# A helical minibinder at the surface of a 3'-5' exonuclease domain

The starting design was a 94-residue minibinder that rested its third and fourth helices, and the loop between them, against a largely helical face of its target, a 3'-5' exonuclease domain-containing protein from Proteaceae.

Target sequence: MWIDDKKRNSQARERENSVLAEVKVQGIKVKSRVVESEIALRSAMEELWSYVGKGTGSKHVVGLDIECTSVDSTNKVSILKLASASLCLIIRLLNFGKIPHFLFNFLRLPDVSFVGVGIKENFVMLERDYGLQCRNMVDLPTLAASVLDDRRFMGYGLIDLAYHVIPLQVIKKPACVFFSDWSGENLAMEEIEFATIDAYISYKIGNKLLGGL

Starting binder sequence: PSELERLIERLQAIVREGNEYDLDEDDVVEEFSSVLEDSLAVIELTEDDVDDLLDALSLLRMETISDKLFDYLDRVISKIRGASASNVAEAVRQ

Here is the predicted structure of the unmutated complex.
């Protein structure tokens, strides 16, 4: 390896400014990308779009969740998670100097359904903190109640929905994840793993209920 | 590069220049739609080509800072999805 090659490779990695991990969920390998730069976000979004697929007649489904920082009294959104198929993006919004315009456009795409538990409340905070809006948000408890004709699902959280819909038994978050500040310089592997699980499971539930059966 | 790849490159350049120089939205939409319609009138598309075109248009819809071009792309993508490969040029013109 030569000095110029090492310098070029280092600069390419710095420009992407992303961390890759692999998380297993029910024997399925989910790729997780931690995204901290505009260049890395565009590449990651292009990859995510390729996972959303080219199927005719299929709806495009993206699992969405957030994490808020606990280090100040503002409860500001720190992390936006987007998952489809076997890819999860963990977007560290606090690390962006300016939110890239194509993230605004992605979230308002008319042909993508963004699914999650409490997703309306998530977008109240995303709009408050970053001006990010969504055209097609789908609340998973509400969707489950409608599709499965059982109003008891209206009160279900992600763990209970996963159990009844996928089915999957979701492991409780450890204390280090539960009490995470999500604004630290680097995310721990456990933080990445459980953030990925939350977004991926939201995707799986929504995809199944919206006709991915 | 194929004729479709050249079309996509031209459309990408229109969006990039519109963003970089903050060009008038009506002018950007006019140029984009004119290039797309004129090229599709002479390009023979396979169904795989239509999928590639739809992917490229979807990425350009994410990139534009123009709300008018965003809305145009929404309509065009919907029309192309509703057409067979042989009818794409006509669908886009409507």
């Amino acid at each position: 390896m030569w000095i110029d090659d090492k310098k070029r490779n280092s600069q390419a990695r710095e420009r992407e400014n992303s961390v890759l991990a692999e998380v297993k969920v029910q024997g399925i390998k989910v790729k997780s990308r931690v995204v901290e730069s505009e260049i890395a976000l565009r590449s990651a979004m292009e990859e995510l779009w390729s996972y959303v697929g080219k199927g005719t007649g299929s709806k495009h489904v993206v699992g969405l969740d957030i994490e808020c920082t606990s280090v100040d009294s503002t409860n500001k959104v720190s992390i936006l998670k987007l998952a489809s198929a076997s890819l999860c993006l963990i977007i560290r919004l606090l690390n962006f100097g300016k939110i890239p315009h194509f993230l605004f456009n992605f979230l308002r795409l008319p042909d993508v359904s963004f699914v999650g538990v409490g997703i309306k409340e998530n977008f109240v905070m995303l709009e408050r903190d970053y001006g990010l809006q969504c055209r097609n948000m789908v609340d998973l408890p509400t969707l489950a109640a409608s599709v499965l004709d059982d109003r008891r699902f209206m009160g279900y959280g992600l763990i209970d929905l996963a159990y009844h819909v996928i089915p999957l038994q979701v492991i409780k978050k450890p204390a280090c994840v539960f009490f995470s500040d999500w604004s630290g310089e680097n995310l721990a592997m456990e933080e990445i793993e459980f953030a990925t699980i939350d977004a991926y499971i939201s995707y799986k539930i929504g995809n199944k209920l919206l006709g991915g059966l | 590069p194929s004729e479709l790849e050249r079309l996509i490159e031209r459309l990408q350049a229109i969006v990039r220049e519109g963003n970089e120089y903050d060009l008038d939205e009506d002018d950007v939409v006019e140029e984009f739609s004119s290039v797309l319609e004129d090229s599709l009138a002479v390009i023979e598309l396979t169904e795989d080509d239509v999928d590639d075109l739809l992917d490229a248009l979807s990425l350009l819809r994410m990139e534009t800072i123009s709300d008018k071009l965003f809305d145009y792309l929404d309509r065009v993508i919907s029309k192309i999805r509703g057409a067979s490969a042989s009818n794409v040029a006509e669908a886009v013109r409507q």

None of the binders was made or assayed; all structures and binding effects are predictions.

On binder helix 3, Met62 lay among target Trp49, Phe102, Phe106 and Leu109, with Ser58 and Leu59 also against the tryptophan. The binder backbone hydrogen-bonded to target Asn105, and Ile65 in the loop met target His101. From helix 4, Phe70 rested on target Asn105, Arg108 and Leu109. Salt bridges joined binder Asp55, Glu63, Asp67 and Asp74 to target Lys54, Arg42, Arg108 and Arg135, respectively, and binder Arg61 and Arg81 to target Asp111.

Each mutant was built on, and compared with, the best design so far, called the template. Residues below belong to the binder unless assigned to the target.

## The hydrophobic patch around target Trp49 and Phe102

The first mutant combined Asp55Trp, Met62Trp, Ile65Thr and Phe70Thr, and came out far behind the starting design in the prediction. It could not be placed reliably on the target. Tryptophan may have been too bulky for the Met62 site and threonine too small to replace Phe70, but neither effect was isolated.

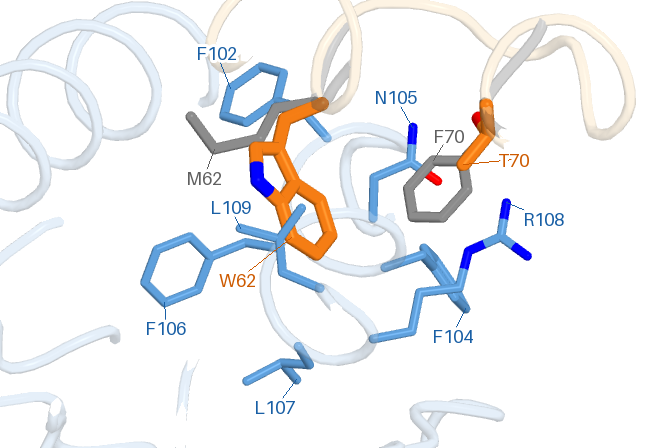
Met62Trp and Phe70Thr laid onto the template's pose, with old side chains gray, new ones orange, and target residues, including Phe102, Phe106 and Leu109, blue. In every panel, a dashed line is a polar contact in that particular model; the description keeps to bonds found in a majority of the models.

Leu59Phe, Leu60Ala, Asp67Glu and Ile77Val together came out ahead, and all four entered the template. Phe59 kept the leucine's contacts with target Glu46 and Trp49 and also reached target Phe102, plausibly extending an aromatic cluster. Glu67 preserved the salt bridge to target Arg108, Val77 grazed target Asp111, and Ala60 made no lasting contact. The unchanged Asp71 gained a salt bridge to target Arg135, so the advance cannot be assigned to the new ring alone.

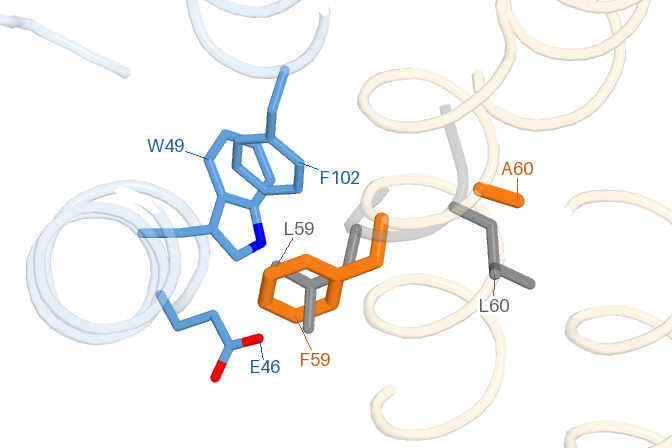
Leu59Phe and Leu60Ala, shown with target Glu46, Trp49 and Phe102.

With Asp51Tyr, Asp55Leu, Arg61Val and Glu63Ser, the design fell far behind. Tyr51 and Leu55 found new contacts around target Gly53, and Val61 still lay against target Leu109. However, the salt bridges from positions 61, 63 and 71 to target Asp111, Arg42 and Arg135 disappeared, and Phe59 left target Trp49. The added packing apparently did not make up for these losses.

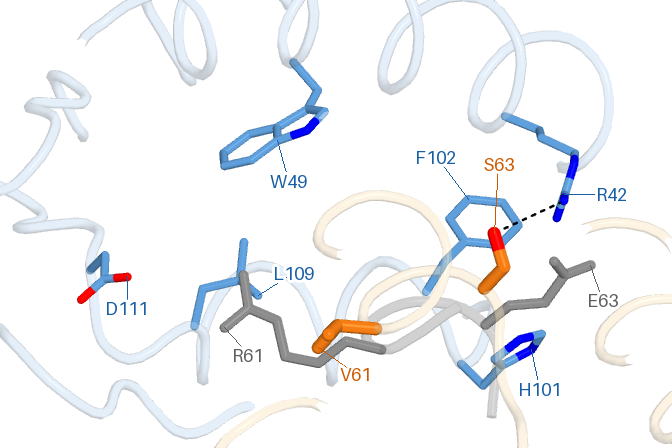
Arg61Val and Glu63Ser with target Arg42, His101, Leu109 and Asp111.

The prediction put the combination of Phe59Asn, Arg61Leu, Glu67Gln and Phe70Leu far behind the template. Asn59 lost the aromatic contacts, Leu61 could not pair with target Asp111, and Gln67 held target Arg108 by only a hydrogen bond. The binder shifted, with Leu70 falling short of target Leu109 and Met62 moving from target Phe106 and Leu109 toward target Arg42 and Glu46, probably poorer surroundings for a nonpolar side chain.

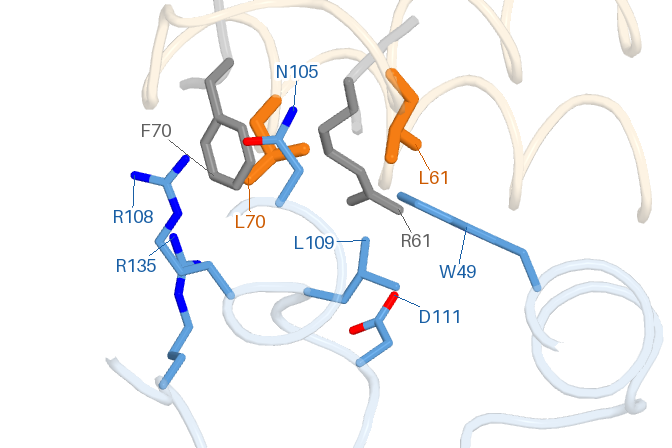
Arg61Leu and Phe70Leu with target Trp49, Asn105, Leu109 and Asp111.

## The end of helix 3 and the adjoining loop

A mutant carrying Glu63Ala and Ile65Leu trailed by a wide margin. Leu65 touched target His101 as isoleucine had, whereas Ala63 exchanged the salt bridge to target Arg42 for contact with target Phe102. Asp71 also parted from target Arg135. The lost charge pairs seem a likelier cause than the conservative loop mutation, although the two mutations were not separated.

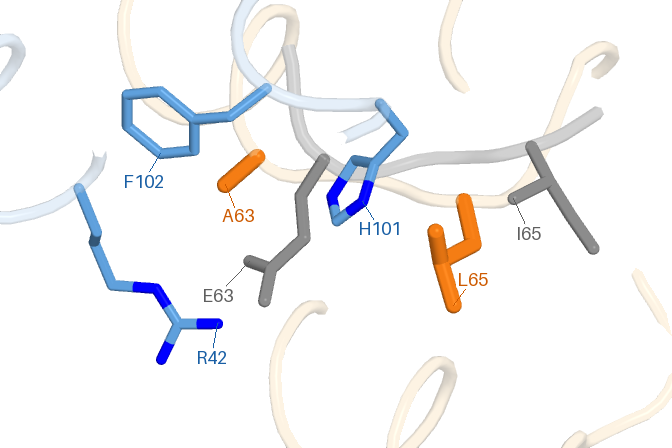
Glu63Ala and Ile65Leu beside target Arg42, His101 and Phe102.

Phe59Tyr, Arg61Lys, Met62Lys and Phe70Leu left the design far behind, with no dependable binding mode. Three of these mutations broadly conserved side-chain character. Met62Lys instead directed a charge at the hydrophobic site lined by target Trp49, Phe102 and Phe106, which makes it the main suspect on chemical grounds.

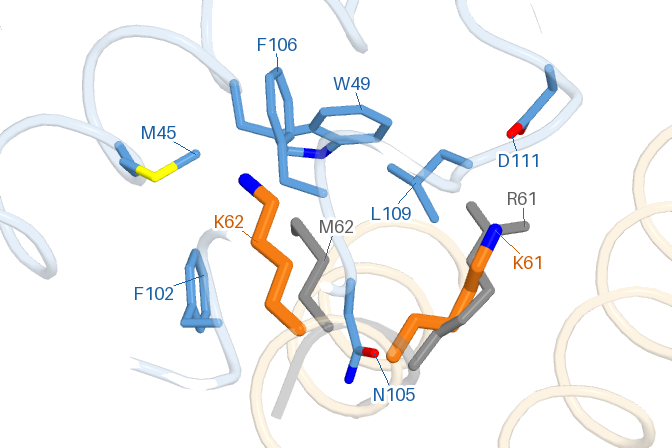
Met62Lys and Arg61Lys superimposed on the template's pose, with target Trp49, Phe102, Phe106 and Asp111.

The mutant bearing Asn19Phe, Ser58Leu, Met62His and Glu63His also came out far behind, and its position on the target was uncertain. Histidine is more polar and less flexible than methionine, so it may have fitted the hydrophobic site poorly. At position 63 it could not supply the negative charge that had paired with target Arg42.

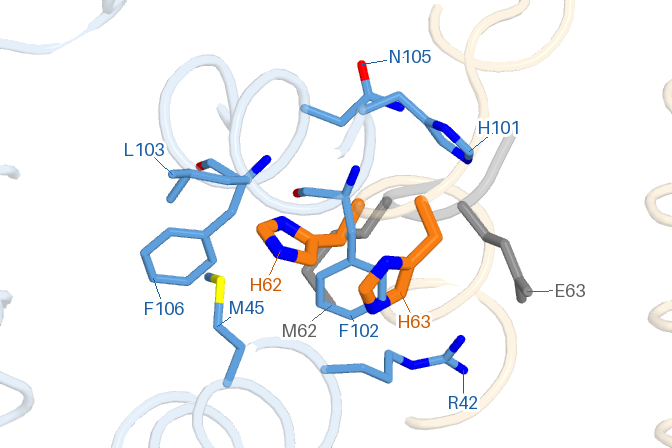
Met62His and Glu63His laid onto the template's pose near target Arg42, Phe102 and Phe106.

## Helix 4 and the flanks of the hydrophobic patch

Asp24Pro with Asp74Asn came out far ahead in the prediction, and this mutant became the template. Asn74 stayed against target Pro110 but gave up the salt bridge to target Arg135. Phe70 now touched that arginine, while new hydrogen bonds linked Arg81 to target His60 and the Thr64 backbone to target His101. With Asp71 already paired to target Arg135, a second acid may have been unnecessary. Pro24 lay outside the interface but could have stiffened its loop, so either mutation may have contributed.

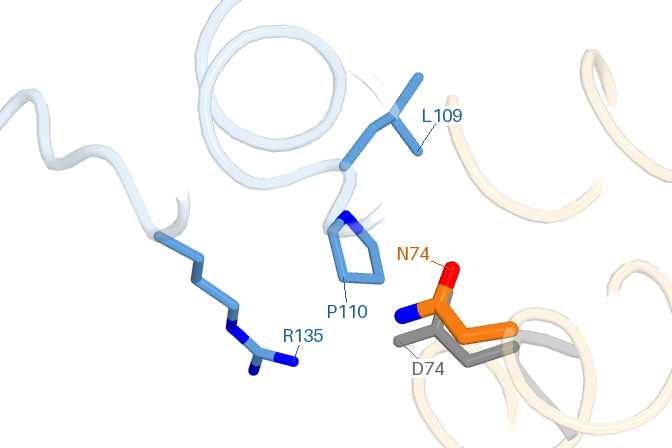
Asp74Asn with target Leu109, Pro110 and Arg135.

Asp55Thr, Phe59Leu, Ile65Lys and Asn87Gln finished about level with the new template and were not retained. Thr55 lost the salt bridge to target Lys54, Leu59 kept only target Glu46, and Lys65 still lay on target His101; position 87 stayed clear of the target. In this combination, neither that salt bridge nor the ring at 59 appeared essential.

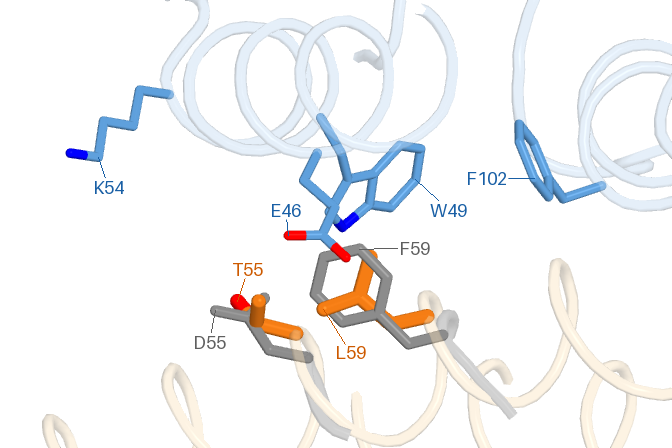
Phe59Leu and Asp55Thr with target Glu46, Trp49, Lys54 and Phe102.

Pairing Phe59Lys with Phe70Glu put the design far behind. Lys59 retained only target Trp49, and Met62 lost target Phe102. Glu70 replaced the ring's broad packing with a salt bridge to target Arg108, while the bridges made by Glu67 and Asp71 disappeared. The new acid seemed to compete with its neighbours for the target's arginines.

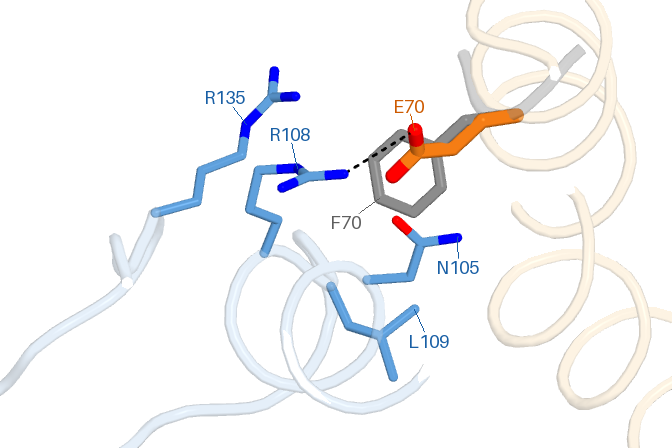
Phe70Glu among target Asn105, Arg108, Leu109 and Arg135.

When Phe70Glu was instead combined with Ile65Asn, the mutant again came out far behind. Asn65 only brushed target His101, and Glu70 once more took target Arg108 as Glu67 and Asp71 lost their partners. The recurrence with Phe59 intact pointed to glutamate at 70 as the shared liability, though it was never examined alone.

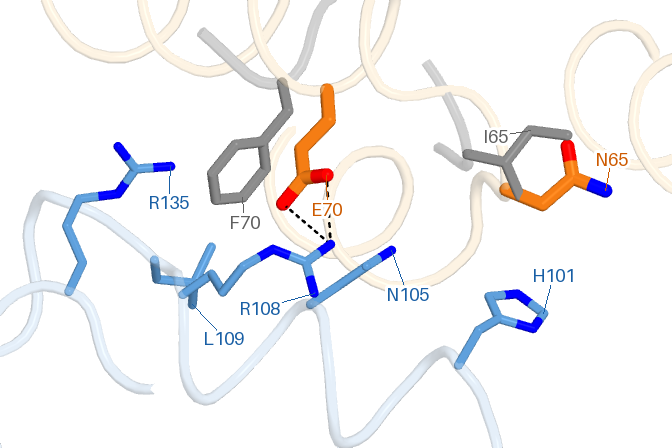
Phe70Glu and Ile65Asn with target His101, Asn105, Arg108 and Arg135.

Thr64Val and Asp71Glu made little difference to the prediction, and the template stood. Position 64 bonded to target His101 and Asn105 through its backbone, which valine could do equally well, and Glu71 kept the charge pair with target Arg135. Ile65 slipped off target His101, and Phe70 off target Arg135, without evident cost.

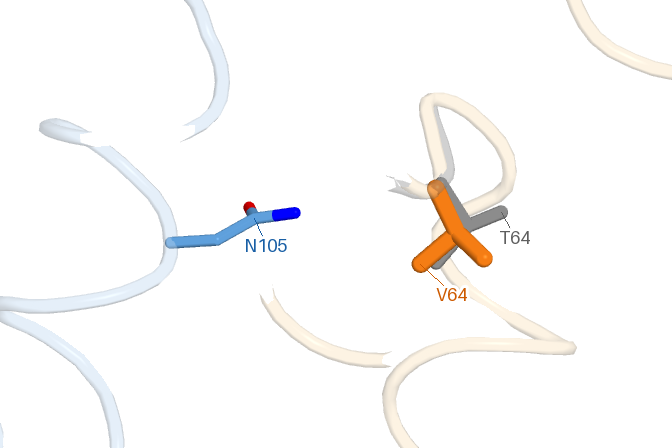
Thr64Val next to target Asn105.

Four reversions, Pro24Asp, Phe59Leu, Glu67Asp and Val77Ile, together came out behind the template. Leu59 touched only target Phe102, Ile77 no longer grazed target Asp111, and Asp67 stayed paired with target Arg108. Elsewhere, Arg81 lost target His60 and Thr64 its bond to target His101. Since Asn74 was still present, it was apparently not sufficient to maintain those contacts.

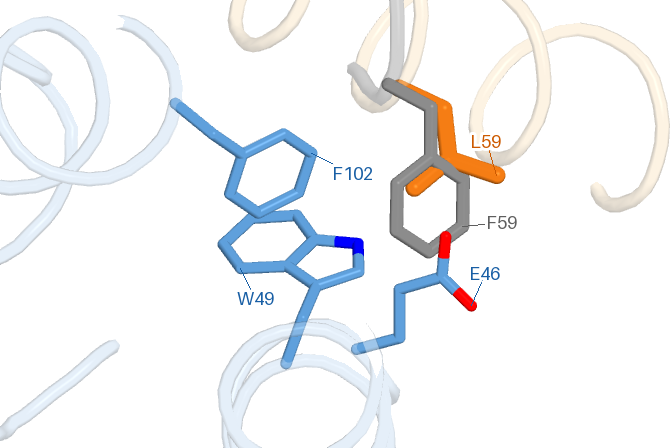
Phe59Leu against target Glu46, Trp49 and Phe102.

## The charged rim and the surface beyond it

The double mutant Val42Ala and Asn87Gln ran roughly even with the template and was set aside. Neither position engaged the target persistently before or after mutation. Phe70 again lost its contact with target Arg135, further suggesting that this part of its packing was dispensable.

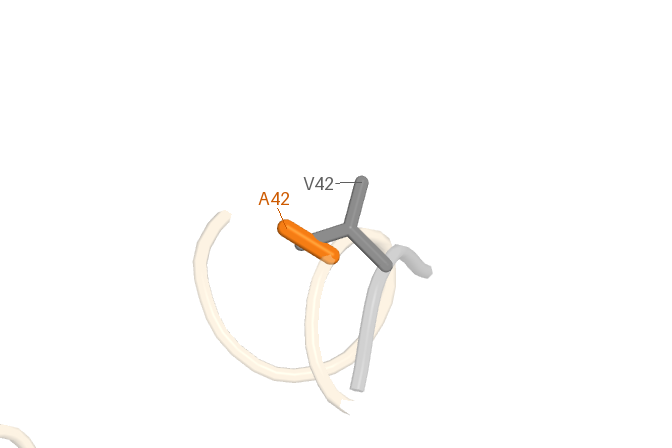
Val42Ala, with no target residue near enough to be drawn.

Glu67Tyr and Asn74Leu dropped the design far behind in the prediction. No reliable complex emerged, so there were no new contacts to explain the result. Tyrosine removed the charge facing target Arg108, and leucine replaced a small polar group beside target Pro110; either could have unsettled helix 4 on the target.

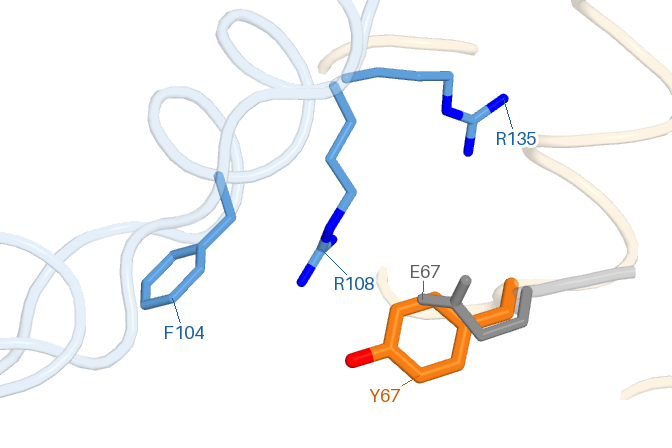
Glu67Tyr overlaid on the template's pose, with target Phe104, Arg108 and Arg135.

Introducing Ser58Met, Arg61Pro, Glu63Pro and Arg81Glu gave a mutant that lagged far behind. The binder adopted a different pose, with Pro63 against target Asp160 and Tyr163 and Glu81 making no steady contact. Prolines lack the backbone hydrogen needed within a helix and may have distorted helix 3. The mutations also removed both arginines that had paired with target Asp111.

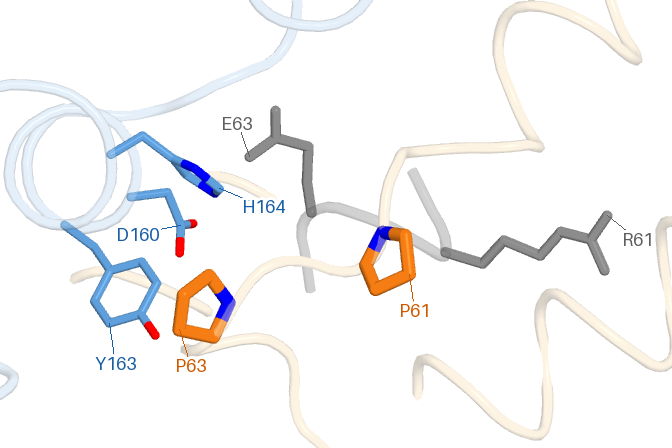
Glu63Pro and Arg61Pro, with the template laid onto the mutant's pose near target Asp160, Tyr163 and His164.

Ser58Asp, Glu67Val, Asp71Glu and Arg81Phe likewise came out far behind, without a well-defined placement. Glu71 had been tolerated earlier, which directs suspicion to the others. Val67 and Phe81 could not form salt bridges to target Arg108 and Asp111, and Asp58 would have set a charge against target Trp49.

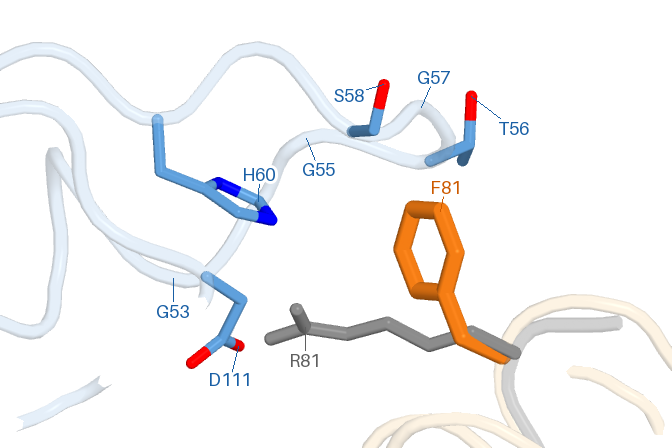
Arg81Phe laid onto the template's pose, with target residues including His60 and Asp111.

Arg16Glu with Glu67Asp came out neither clearly ahead nor behind, leaving the template unchanged. Position 16 had no lasting target contact, and a new contact between Ile8 and target Trp2 brought no evident gain. Asp67 maintained the salt bridge to target Arg108, suggesting that charge mattered more here than side-chain length.

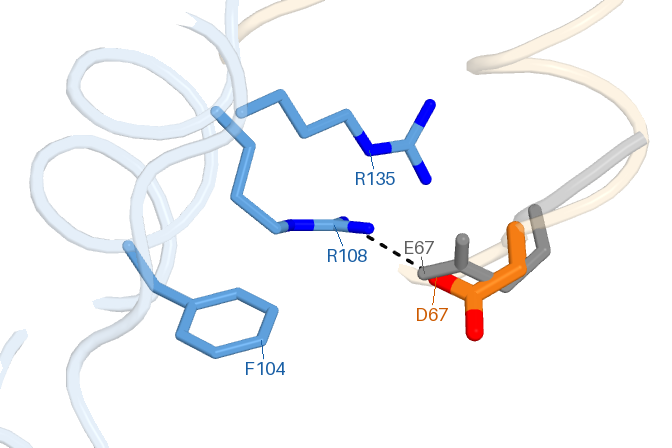
Glu67Asp with target Phe104, Arg108 and Arg135.

## The interface as a whole

The best design was the template established by Asp24Pro and Asp74Asn, which also carried Leu59Phe, Leu60Ala, Asp67Glu and Ile77Val. It came out far ahead of the starting design in the prediction, with a confidently modelled interface.

Final binder sequence: PSELERLIERLQAIVREGNEYDLPEDDVVEEFSSVLEDSLAVIELTEDDVDDLLDALSFARMETISEKLFDYLNRVVSKIRGASASNVAEAVRQ

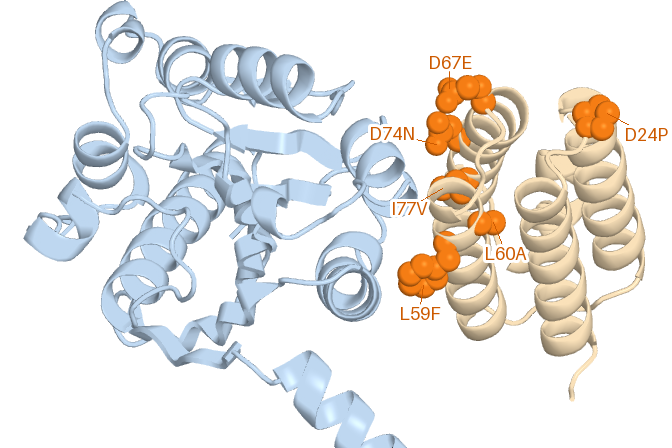
The final complex, with the target pale blue, the binder pale orange and side chains that differ from the start as orange spheres.

Against this target, the predictions favored a nonpolar centre surrounded by complementary charges, although every preference is inferred from mutations made in groups. The centre called for a flexible hydrophobic residue, Met62, among target Trp49, Phe102, Phe106 and Leu109, and an aromatic ring, Phe70, across target Asn105, Arg108 and Leu109. Position 59 suited phenylalanine, with leucine sometimes tolerated. The end of helix 3 and the following loop supplied backbone hydrogen bonds to target His101 and Asn105, leaving some freedom in the side chains at 64 and 65.

At the rim, the favored designs had Glu63 facing target Arg42, either acidic residue at 67 and 71 facing target Arg108 and Arg135, and arginines at 61 and 81 facing target Asp111. Neutral, polar Asn74 was favored in company with Pro24, whereas the salt bridge to target Lys54 appeared optional. The predictions argued against charged or ring-bearing residues at 62, smaller or acidic residues at 70, prolines within helix 3, and trading the salt bridges at 61, 63, 67 or 81 for nonpolar contact.